The nanobody covers a largely helical face of LYR motif-containing protein 2 from Micromonas, where methionines, leucines and other nonpolar side chains lie among lysines and acidic residues. All structures and binding changes here are computed, each outcome reflecting how a prediction rates the interface, and nothing is measured.

The target sequence: MDLQGFIVRGQVLSLMRQLIRATRNAPSDARAELRAEIRRCFEQAKGHADRVTVKHLLSDGRLKLKMLKEMVGFTT

The starting nanobody, numbered sequentially rather than by an antibody scheme: QVQLVESGGGLVQAGGSLRLSCAASGSSVEDNTVGWYRQAPGKQRELVAAIASFNYRTYADSVKGRFTISRDNAKNTVYLQMNSLKPGDTAVYYCNLTRYYPDGKEHYWGQGTQVTVSS

Modelled complex:
Amino acid sequence: MDLQGFIVRGQVLSLMRQLIRATRNAPSDARAELRAEIRRCFEQAKGHADRVTVKHLLSDGRLKLKMLKEMVGFTT
Amino acid sequence: QVQLVESGGGLVQAGGSLRLSCAASGSSVEDNTVGWYRQAPGKQRELVAAIASFNYRTYADSVKGRFTISRDNAKNTVYLQMNSLKPGDTAVYYCNLTRYYPDGKEHYWGQGTQVTVSS
Repeated sequence: MDLQGFIVRGQVLSLMRQLIRATRNAPSDARAELRAEIRRCFEQAKGHADRVTVKHLLSDGRLKLKMLKEMVGFTT
Repeated sequence: QVQLVESGGGLVQAGGSLRLSCAASGSSVEDNTVGWYRQAPGKQRELVAAIASFNYRTYADSVKGRFTISRDNAKNTVYLQMNSLKPGDTAVYYCNLTRYYPDGKEHYWGQGTQVTVSS
């Protein structure tokens, strides 16, 4: 695994961690389903990604994190 | 150019049902937060329901159990199924699409559709 592949893997893991952390703000009865949907999206991305595609998916995923944070209450 | 077209409003008896539609063009309902807001005369516009990333859905307490938001990505349309309608649900209903950017967000609004619930 080259240096660029190692960096991209680290960015994917960080995004996943941030998404799971954000689900802590969701109502408890919705939290498990939300986490399952997040996991499903990451599993689908694994099947088809080259590095250029993964970088685009990371950019999109960061926007989805922003959307999720706002919806789960965050600025009330 | 993002455009939102609401339809499905009307006059209905209390206890009845309506389904609102918000057909979007110029942006994807799958990739953005889409929500329904309502405004009754003399009141502030309030969030009714929204669907966001990872299919996370939220509802105002006053409509939980009665309203369901959903989306059809193939038709680029978001729906609000409204059951067990009450006179207090009478309002103009607006669709909102929120598009996110790394450094901000933009809101797009439809023109609204009137829902009137008679007793």

Substitutions are always in the binder. Each variant is built on and compared with the reference, the best design so far.

Does predicted binding get better or worse with Y56F+Y101N+P102L? In CDR2, Tyr56 rests against a nonpolar target patch including Pro27, Leu34, Met71 and Val72. In CDR3, Tyr101 and Pro102 make backbone hydrogen bonds to target Lys66, and the proline also meets target Leu63. Worse, most likely. Phe56 and Asn101 preserve their contacts, but Leu102 loses its hydrogen bond and packing, perhaps because proline's rigid ring shapes the loop.

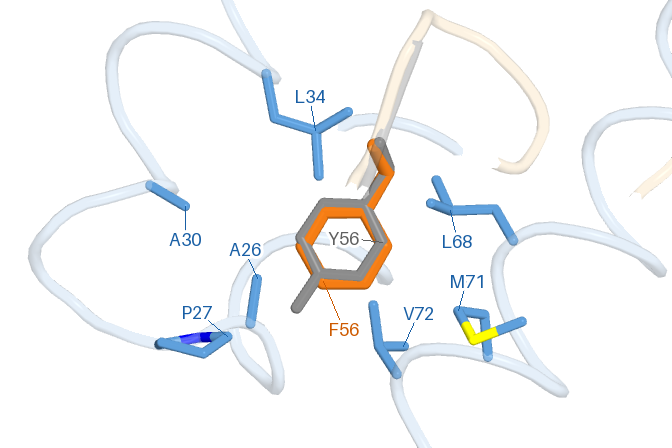
Y56F near target Pro27, Leu34 and Met71, with the old side chain gray, the new one orange and target residues blue. In every panel, a dashed line is a polar contact in that particular model; a bond that most other predictions lack is treated as absent in the text.

Is D31L+T33L+A50H likely to hurt the interaction? In CDR1, Asp31 grazes target Lys64 and Met67, and Thr33 grazes Met67 and Met71, while CDR2's Ala50 sits against that same Met71. No, it should help, and this becomes the reference. Leu31 packs against target Asp60 and Leu33 against both methionines, although His50 makes only light contact. Larger nonpolar side chains plausibly fill space left open, but no substitution can be credited alone.

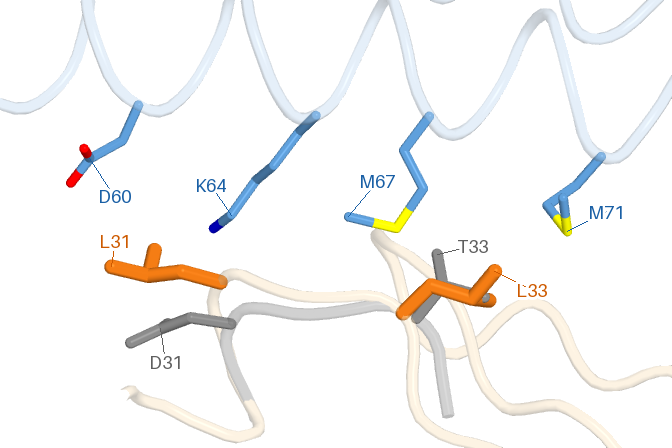
T33L and D31L beside target Asp60, Lys64, Met67 and Met71.

What happens to affinity with Y100W+Y101A+G104P, all in CDR3? Tyr100 lies against target Lys66, Met67 and Glu70, hydrogen bonding to the glutamate. Tyr101 now only brushes target Leu63 and Lys66, and Gly104 brushes that lysine. Predicted affinity rises, and all three are carried forward. Trp100 keeps the tyrosine's contacts and reaches target Met71, while Ala101 and Pro104 contribute little directly. Binder Glu30 gains a salt bridge to target Lys64, though some packing elsewhere fades. The broader ring may help, as may proline's stiffening of the loop.

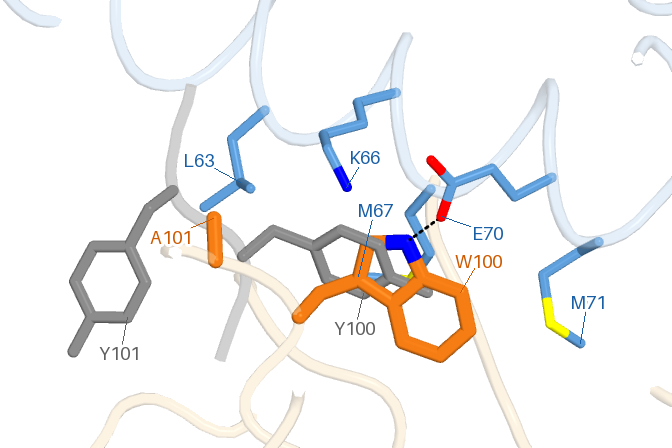
Y100W and Y101A with target Leu63, Lys66, Met67, Glu70 and Met71.

Does L33I+S53I+F54G make a weaker binder? Leu33 touches target Met71, Ser53 hydrogen bonds to the backbone of target Lys64, and Phe54 nestles among target Leu19, Glu37, Ile38, Cys41 and Lys64. Yes, far weaker in the prediction, with no reliable placement on the target. Glycine would leave the ring's pocket empty, and isoleucine lacks serine's hydroxyl.

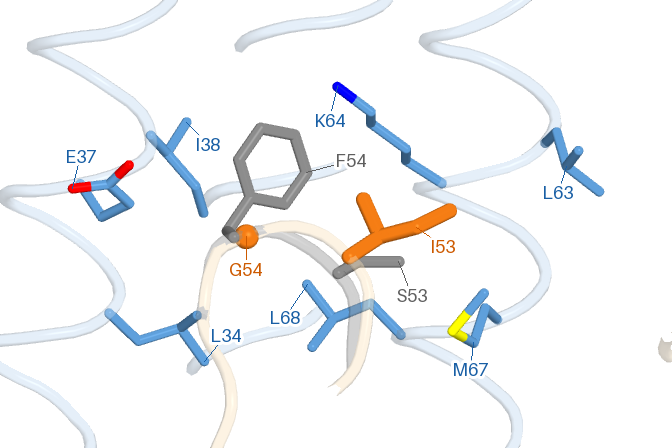
F54G and S53I, laid onto the reference pose, near target Glu37, Ile38 and Lys64.

What is the expected outcome of S53R+N55S+Y56V? Ser53 bonds to the target backbone, Asn55 skims target Glu37, and Tyr56 covers the nonpolar patch. Probably much diminished binding, and the docking becomes uncertain. Arginine may be too large beside target Lys64, and valine too short to span the patch.

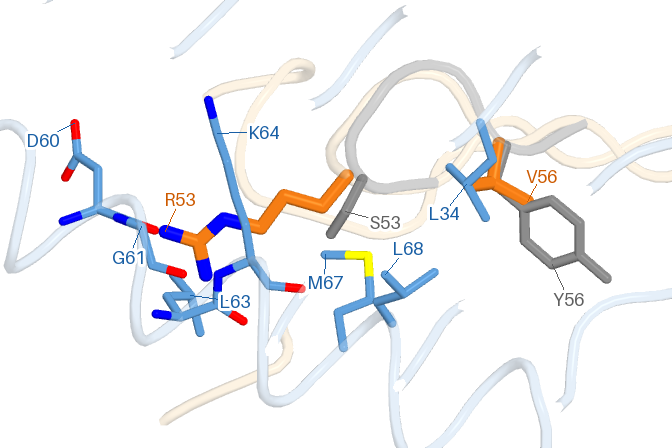
Y56V and S53R, laid onto the reference pose, near target Leu34, Lys64 and Leu68.

Is binding better or worse with L31N+N55S+W100Y? Leu31 leans on target Asp60 and Lys64, Asn55 is at the margin, and Trp100 reaches target Met71. Worse, most likely. Asn31 makes only glancing contacts, Ser55 has no steady partner, and Tyr100 keeps the bond to target Glu70 but misses Met71. Lost packing at positions 31 and 100 seems to outweigh gains elsewhere.

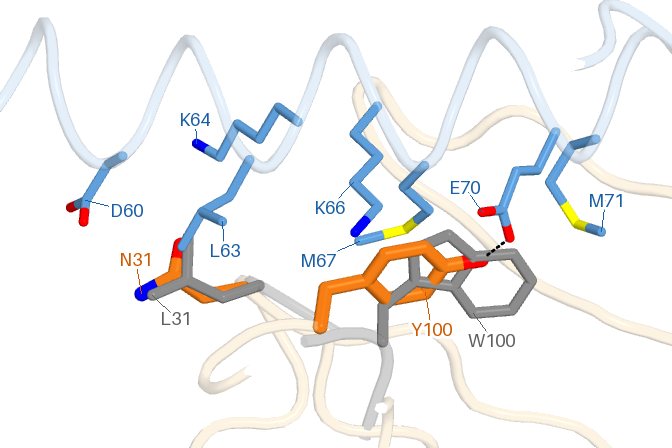
W100Y and L31N with target Asp60, Lys64, Glu70 and Met71.

Would L33I+F54R+N55E harm the interaction? Leu33 meets target Met71, Phe54 occupies its pocket, and Asn55 lies near target Glu37. Yes, it likely hurts badly, and no dependable pose emerges. Arginine would bring charge into a largely nonpolar pocket, and Glu55 could repel the target glutamate.

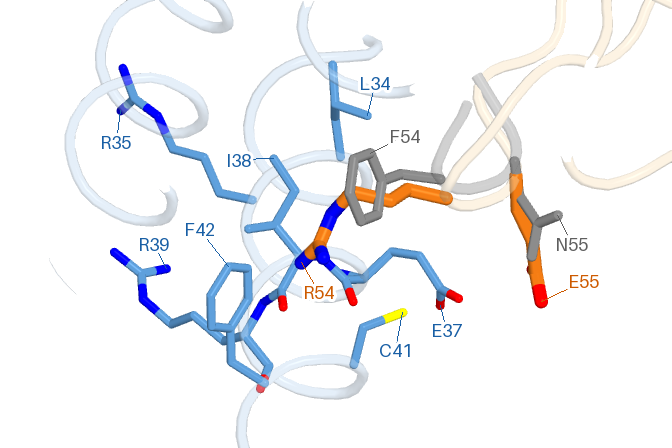
F54R and N55E, laid onto the reference pose, near target Glu37, Ile38 and Cys41.

How does affinity respond to H50I+Y56E+W100Y? His50, Tyr56 and Trp100 all press on target Met71 in the reference. Predicted affinity falls steeply, leaving the binder's position unresolved. A carboxylate on the nonpolar patch is a likely culprit, though all three changes could disturb the methionine's surroundings.

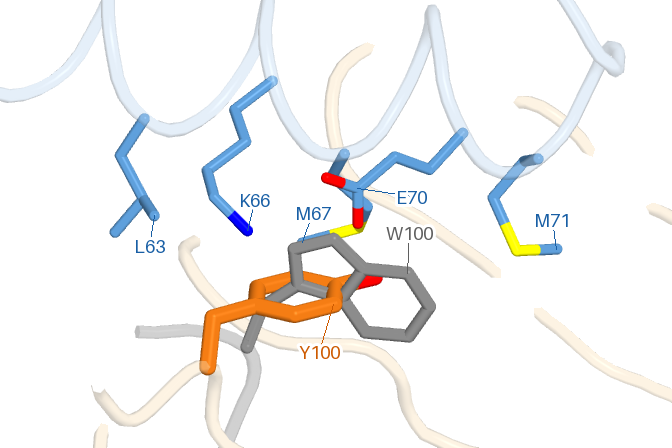
W100Y, laid onto the reference pose, near target Met67, Glu70 and Met71.

Is the binder weaker with N32W+L33W+F54M? Asn32 grazes target Met67, Leu33 contacts target Met71, and Phe54 fills its pocket. Yes, it is predicted to be much weaker, without a trustworthy complex. Two tryptophans may crowd CDR1, and flexible methionine may replace a flat ring poorly.

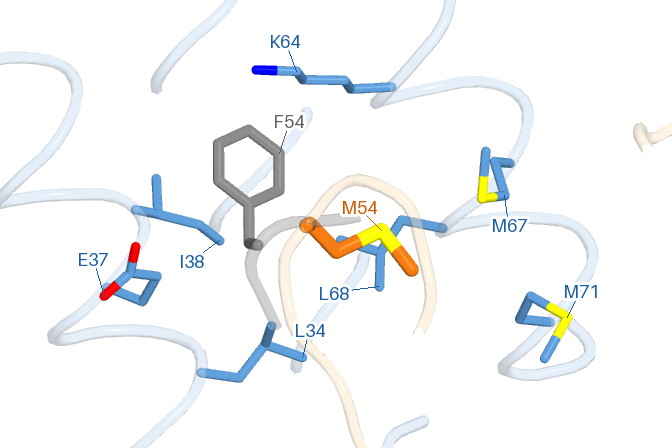
F54M, laid onto the reference pose, near target Leu34, Glu37 and Ile38.

What should be expected of E30D+L31F+L33T? Binder Glu30 packs and pairs with target Lys64, Leu31 contacts target Asp60 and Lys64, and Leu33 meets target Met71. Probably greatly diminished binding. Asp30 keeps the salt bridge without the packing, and Phe31 keeps both partners. Thr33 loses the methionine, as does Trp100, suggesting that leucine at 33 supports a shared nonpolar cluster.

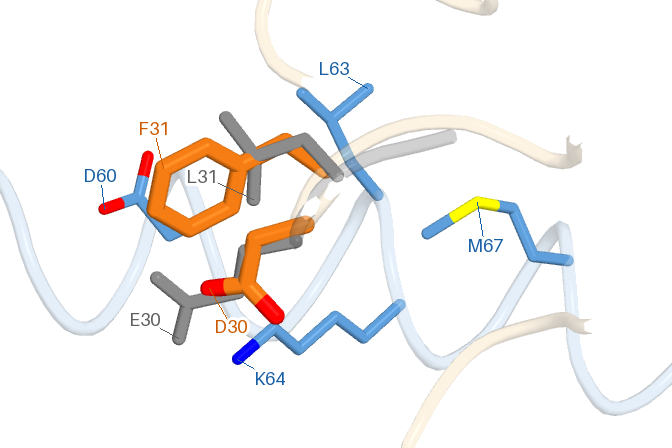
L31F and E30D beside target Asp60, Leu63, Lys64 and Met67.

Does L31N+S53P+W100Y leave binding better or worse? Leu31 and Ser53 both engage target Lys64, and Trp100 extends to target Met71. Worse, most likely. Asn31 now hydrogen bonds to the lysine, but binder Glu30 loses its salt bridge there. Pro53 packs without serine's backbone bond, and Tyr100 again misses the methionine. One new bond apparently cannot offset these losses.

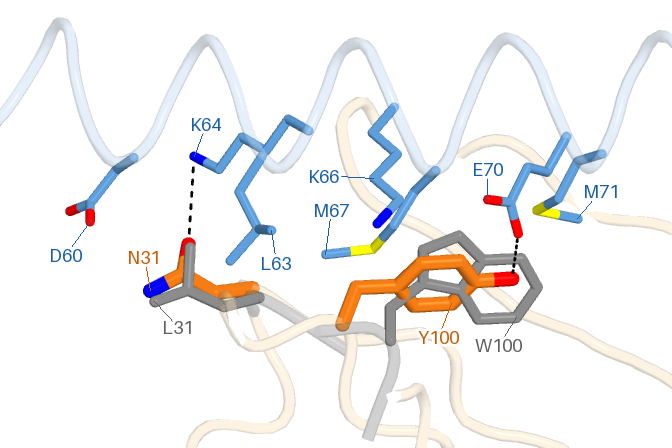
W100Y and L31N near target Lys64, Met67, Glu70 and Met71.

Is N55R+Y56R+D103G likely to hurt? Asn55 skims target Glu37, Tyr56 covers nonpolar residues, and CDR3's Asp103 forms a salt bridge with target Lys66. Yes, probably severely, with no convincing docked arrangement. Arginine seems ill suited to the tyrosine's patch, and glycine cannot make the salt bridge.

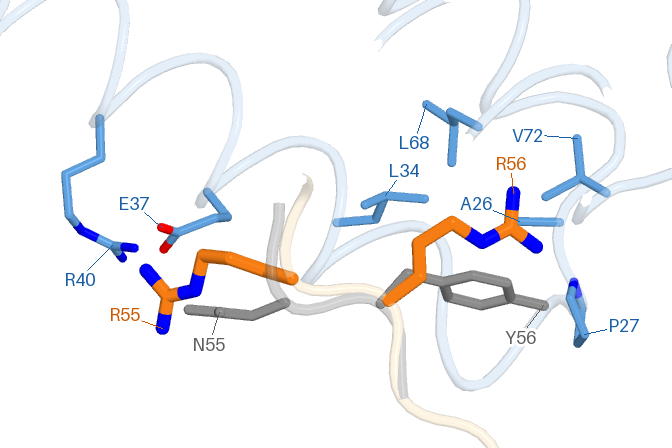
Y56R and N55R, laid onto the reference pose, near target Pro27, Leu34 and Glu37.

What becomes of affinity with L33I+F54S+K105E? Leu33 and Phe54 supply nonpolar packing, while CDR3's Lys105 pairs with target Glu70 but sits near the like-charged Lys66. Computed affinity drops sharply, and the pose is uncertain. Serine is small and polar for the pocket, and Glu105 could repel its former partner.

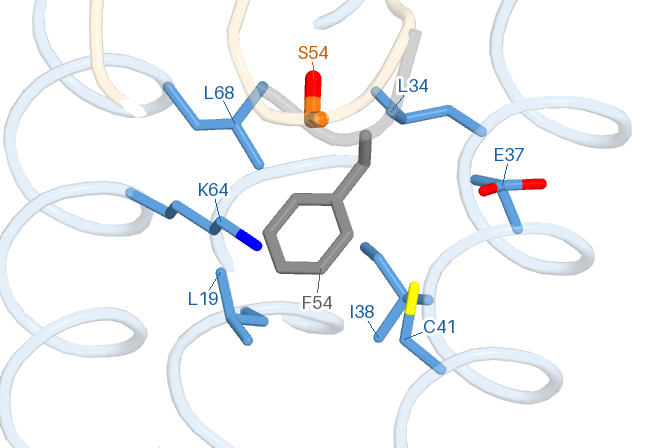
F54S, laid onto the reference pose, near target Leu19, Ile38 and Cys41.

Does L31F+F54L+Y56F weaken the binder? Leu31 lies against target Asp60 and Lys64, and the two CDR2 rings occupy pocket and patch. Yes, it is modelled as far weaker, with no secure placement. All three new side chains are nonpolar, so shape probably matters as well as greasiness.

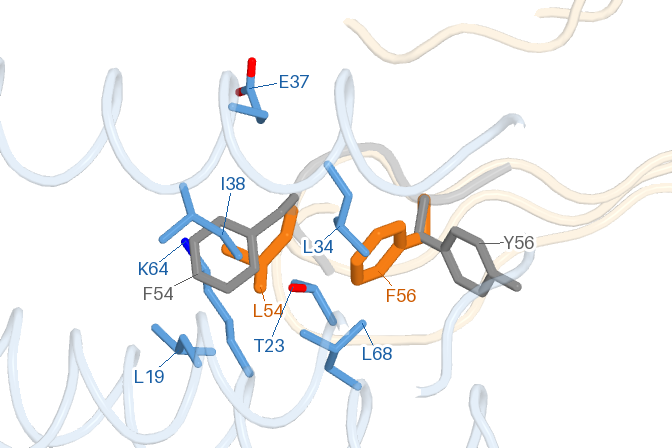
F54L and Y56F, laid onto the reference pose, near target Leu19, Leu34 and Ile38.

What is the likely result of S53E+N55H+A101F? Ser53 bonds to the target backbone, while Asn55 and Ala101 only brush target Glu37 and Leu63, respectively. Probably much diminished binding, with the complex poorly defined. Phe54 stays, so the trouble may be fitting a long, charged glutamate into serine's place.

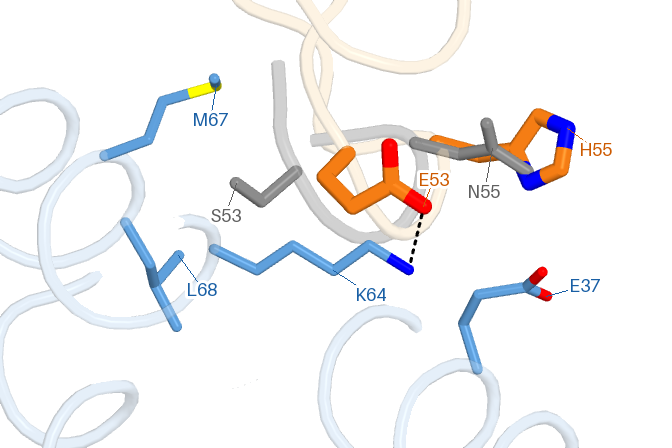
S53E and N55H with target Glu37, Lys64, Met67 and Leu68.

Will binding be better or worse with L33F+S53T+A101V? Leu33 meets target Met71, Ser53 sits against target Lys64, and Ala101 is peripheral. Far worse, most likely, and the binder finds no reliable pose. Each substitution adds bulk, which may crowd the closely packed positions 33 and 53.

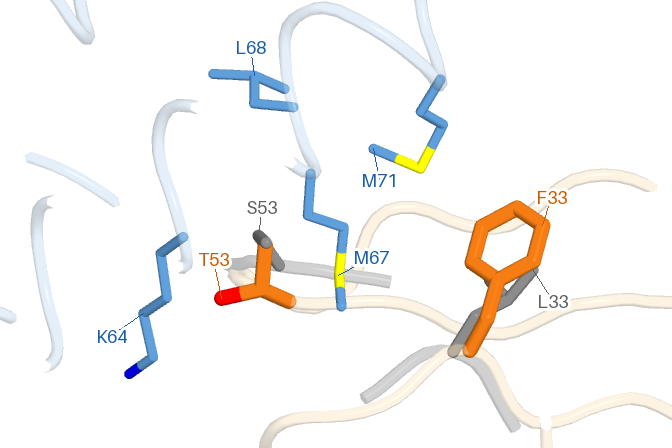
S53T and L33F beside target Lys64, Met67, Leu68 and Met71.

Could A52V+S53T+D103N hurt the interaction? Ala52 touches target Met67 and Met71, Ser53 makes its backbone bond, and Asp103 pairs with target Lys66. Yes, it likely hurts a great deal. Val52 keeps both methionines, but Thr53 loses the hydrogen bond despite its hydroxyl, and neutral Asn103 loses the salt bridge. These two polar losses may explain the drop.

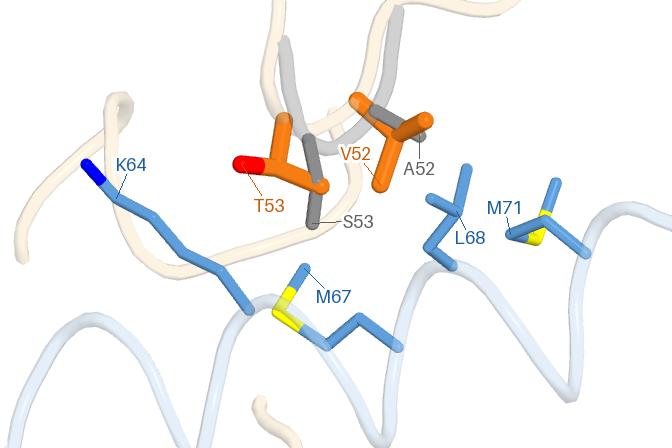
S53T and A52V beside target Lys64, Met67, Leu68 and Met71.

Where does affinity go with F54V+D103N+K105I? Phe54 sits in its pocket, while Asp103 and Lys105 pair with target Lys66 and Glu70. Predicted affinity falls a long way, and the docking is unresolved. Valine probably underfills the pocket, and neither salt bridge can form.

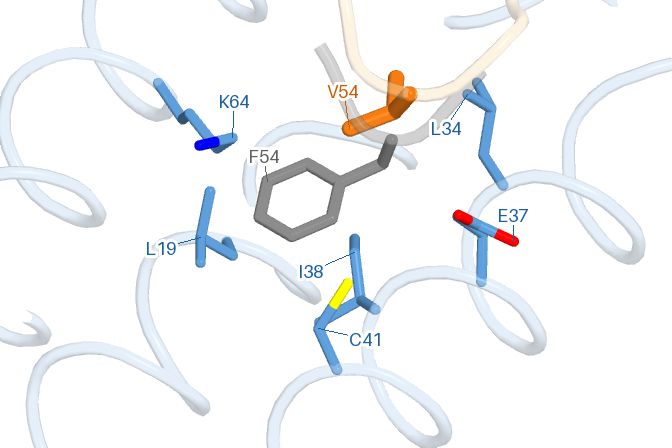
F54V among target Leu19, Glu37, Ile38 and Cys41.

Does S53M+F54Y+K105D give a weaker binder? Ser53 and Phe54 both meet target Lys64, and Lys105 pairs with target Glu70. Yes, much weaker by prediction, without a credible pose. Methionine lacks serine's hydroxyl, tyrosine adds one to a largely nonpolar pocket, and aspartate would face a like charge. Their separate effects are unknown.

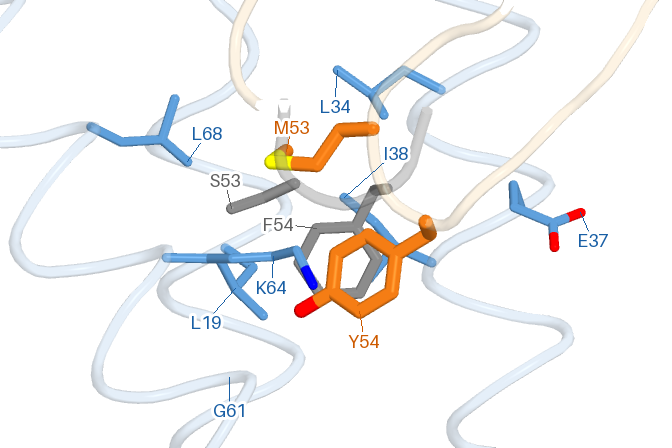
F54Y and S53M near target Leu19, Ile38, Lys64 and Leu68.

The best design overall is the starting nanobody with D31L+T33L+A50H and Y100W+Y101A+G104P, which is predicted to bind better than the start through a confidently modelled interface.

Its sequence: QVQLVESGGGLVQAGGSLRLSCAASGSSVELNLVGWYRQAPGKQRELVAHIASFNYRTYADSVKGRFTISRDNAKNTVYLQMNSLKPGDTAVYYCNLTRWAPDPKEHYWGQGTQVTVSS

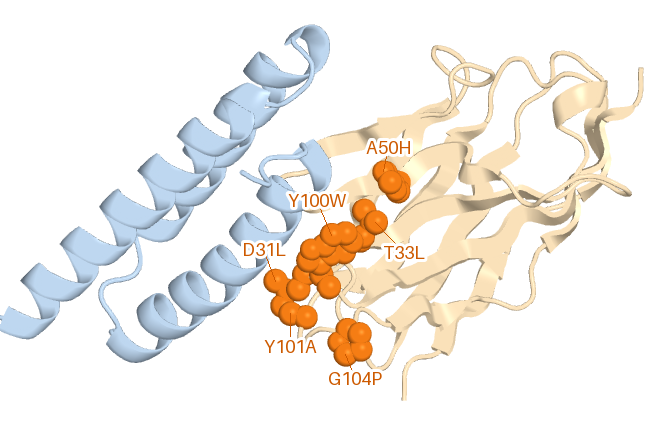
The whole final complex, with the target pale blue, the binder pale orange and side chains that differ from the start as orange spheres.

So what does this target want from a binder? With the caution that substitutions always come in groups, the predictions favor a CDR2 core of small Ser53 bonded to the backbone of target Lys64, Phe54 in the pocket by target Leu19, Ile38 and Cys41, and Tyr56 on the nonpolar patch. They favor enclosing target Met71 with binder Leu33, His50, Ala52, Tyr56 and Trp100, and placing Leu31 against target Asp60 and Lys64. Around this core they favor complementary charges, with binder Glu30, Arg57, Asp103 and Lys105 facing target Lys64, Glu33, Lys66 and Glu70, respectively.

They disfavor extra bulk at 53, any tested replacement of the rings at 54 and 56, trading away Leu33 or Trp100, and removing or reversing the CDR3 charges. Even chemically similar replacements appear in poorly rated variants, so exact fit seems to count as much as side-chain class.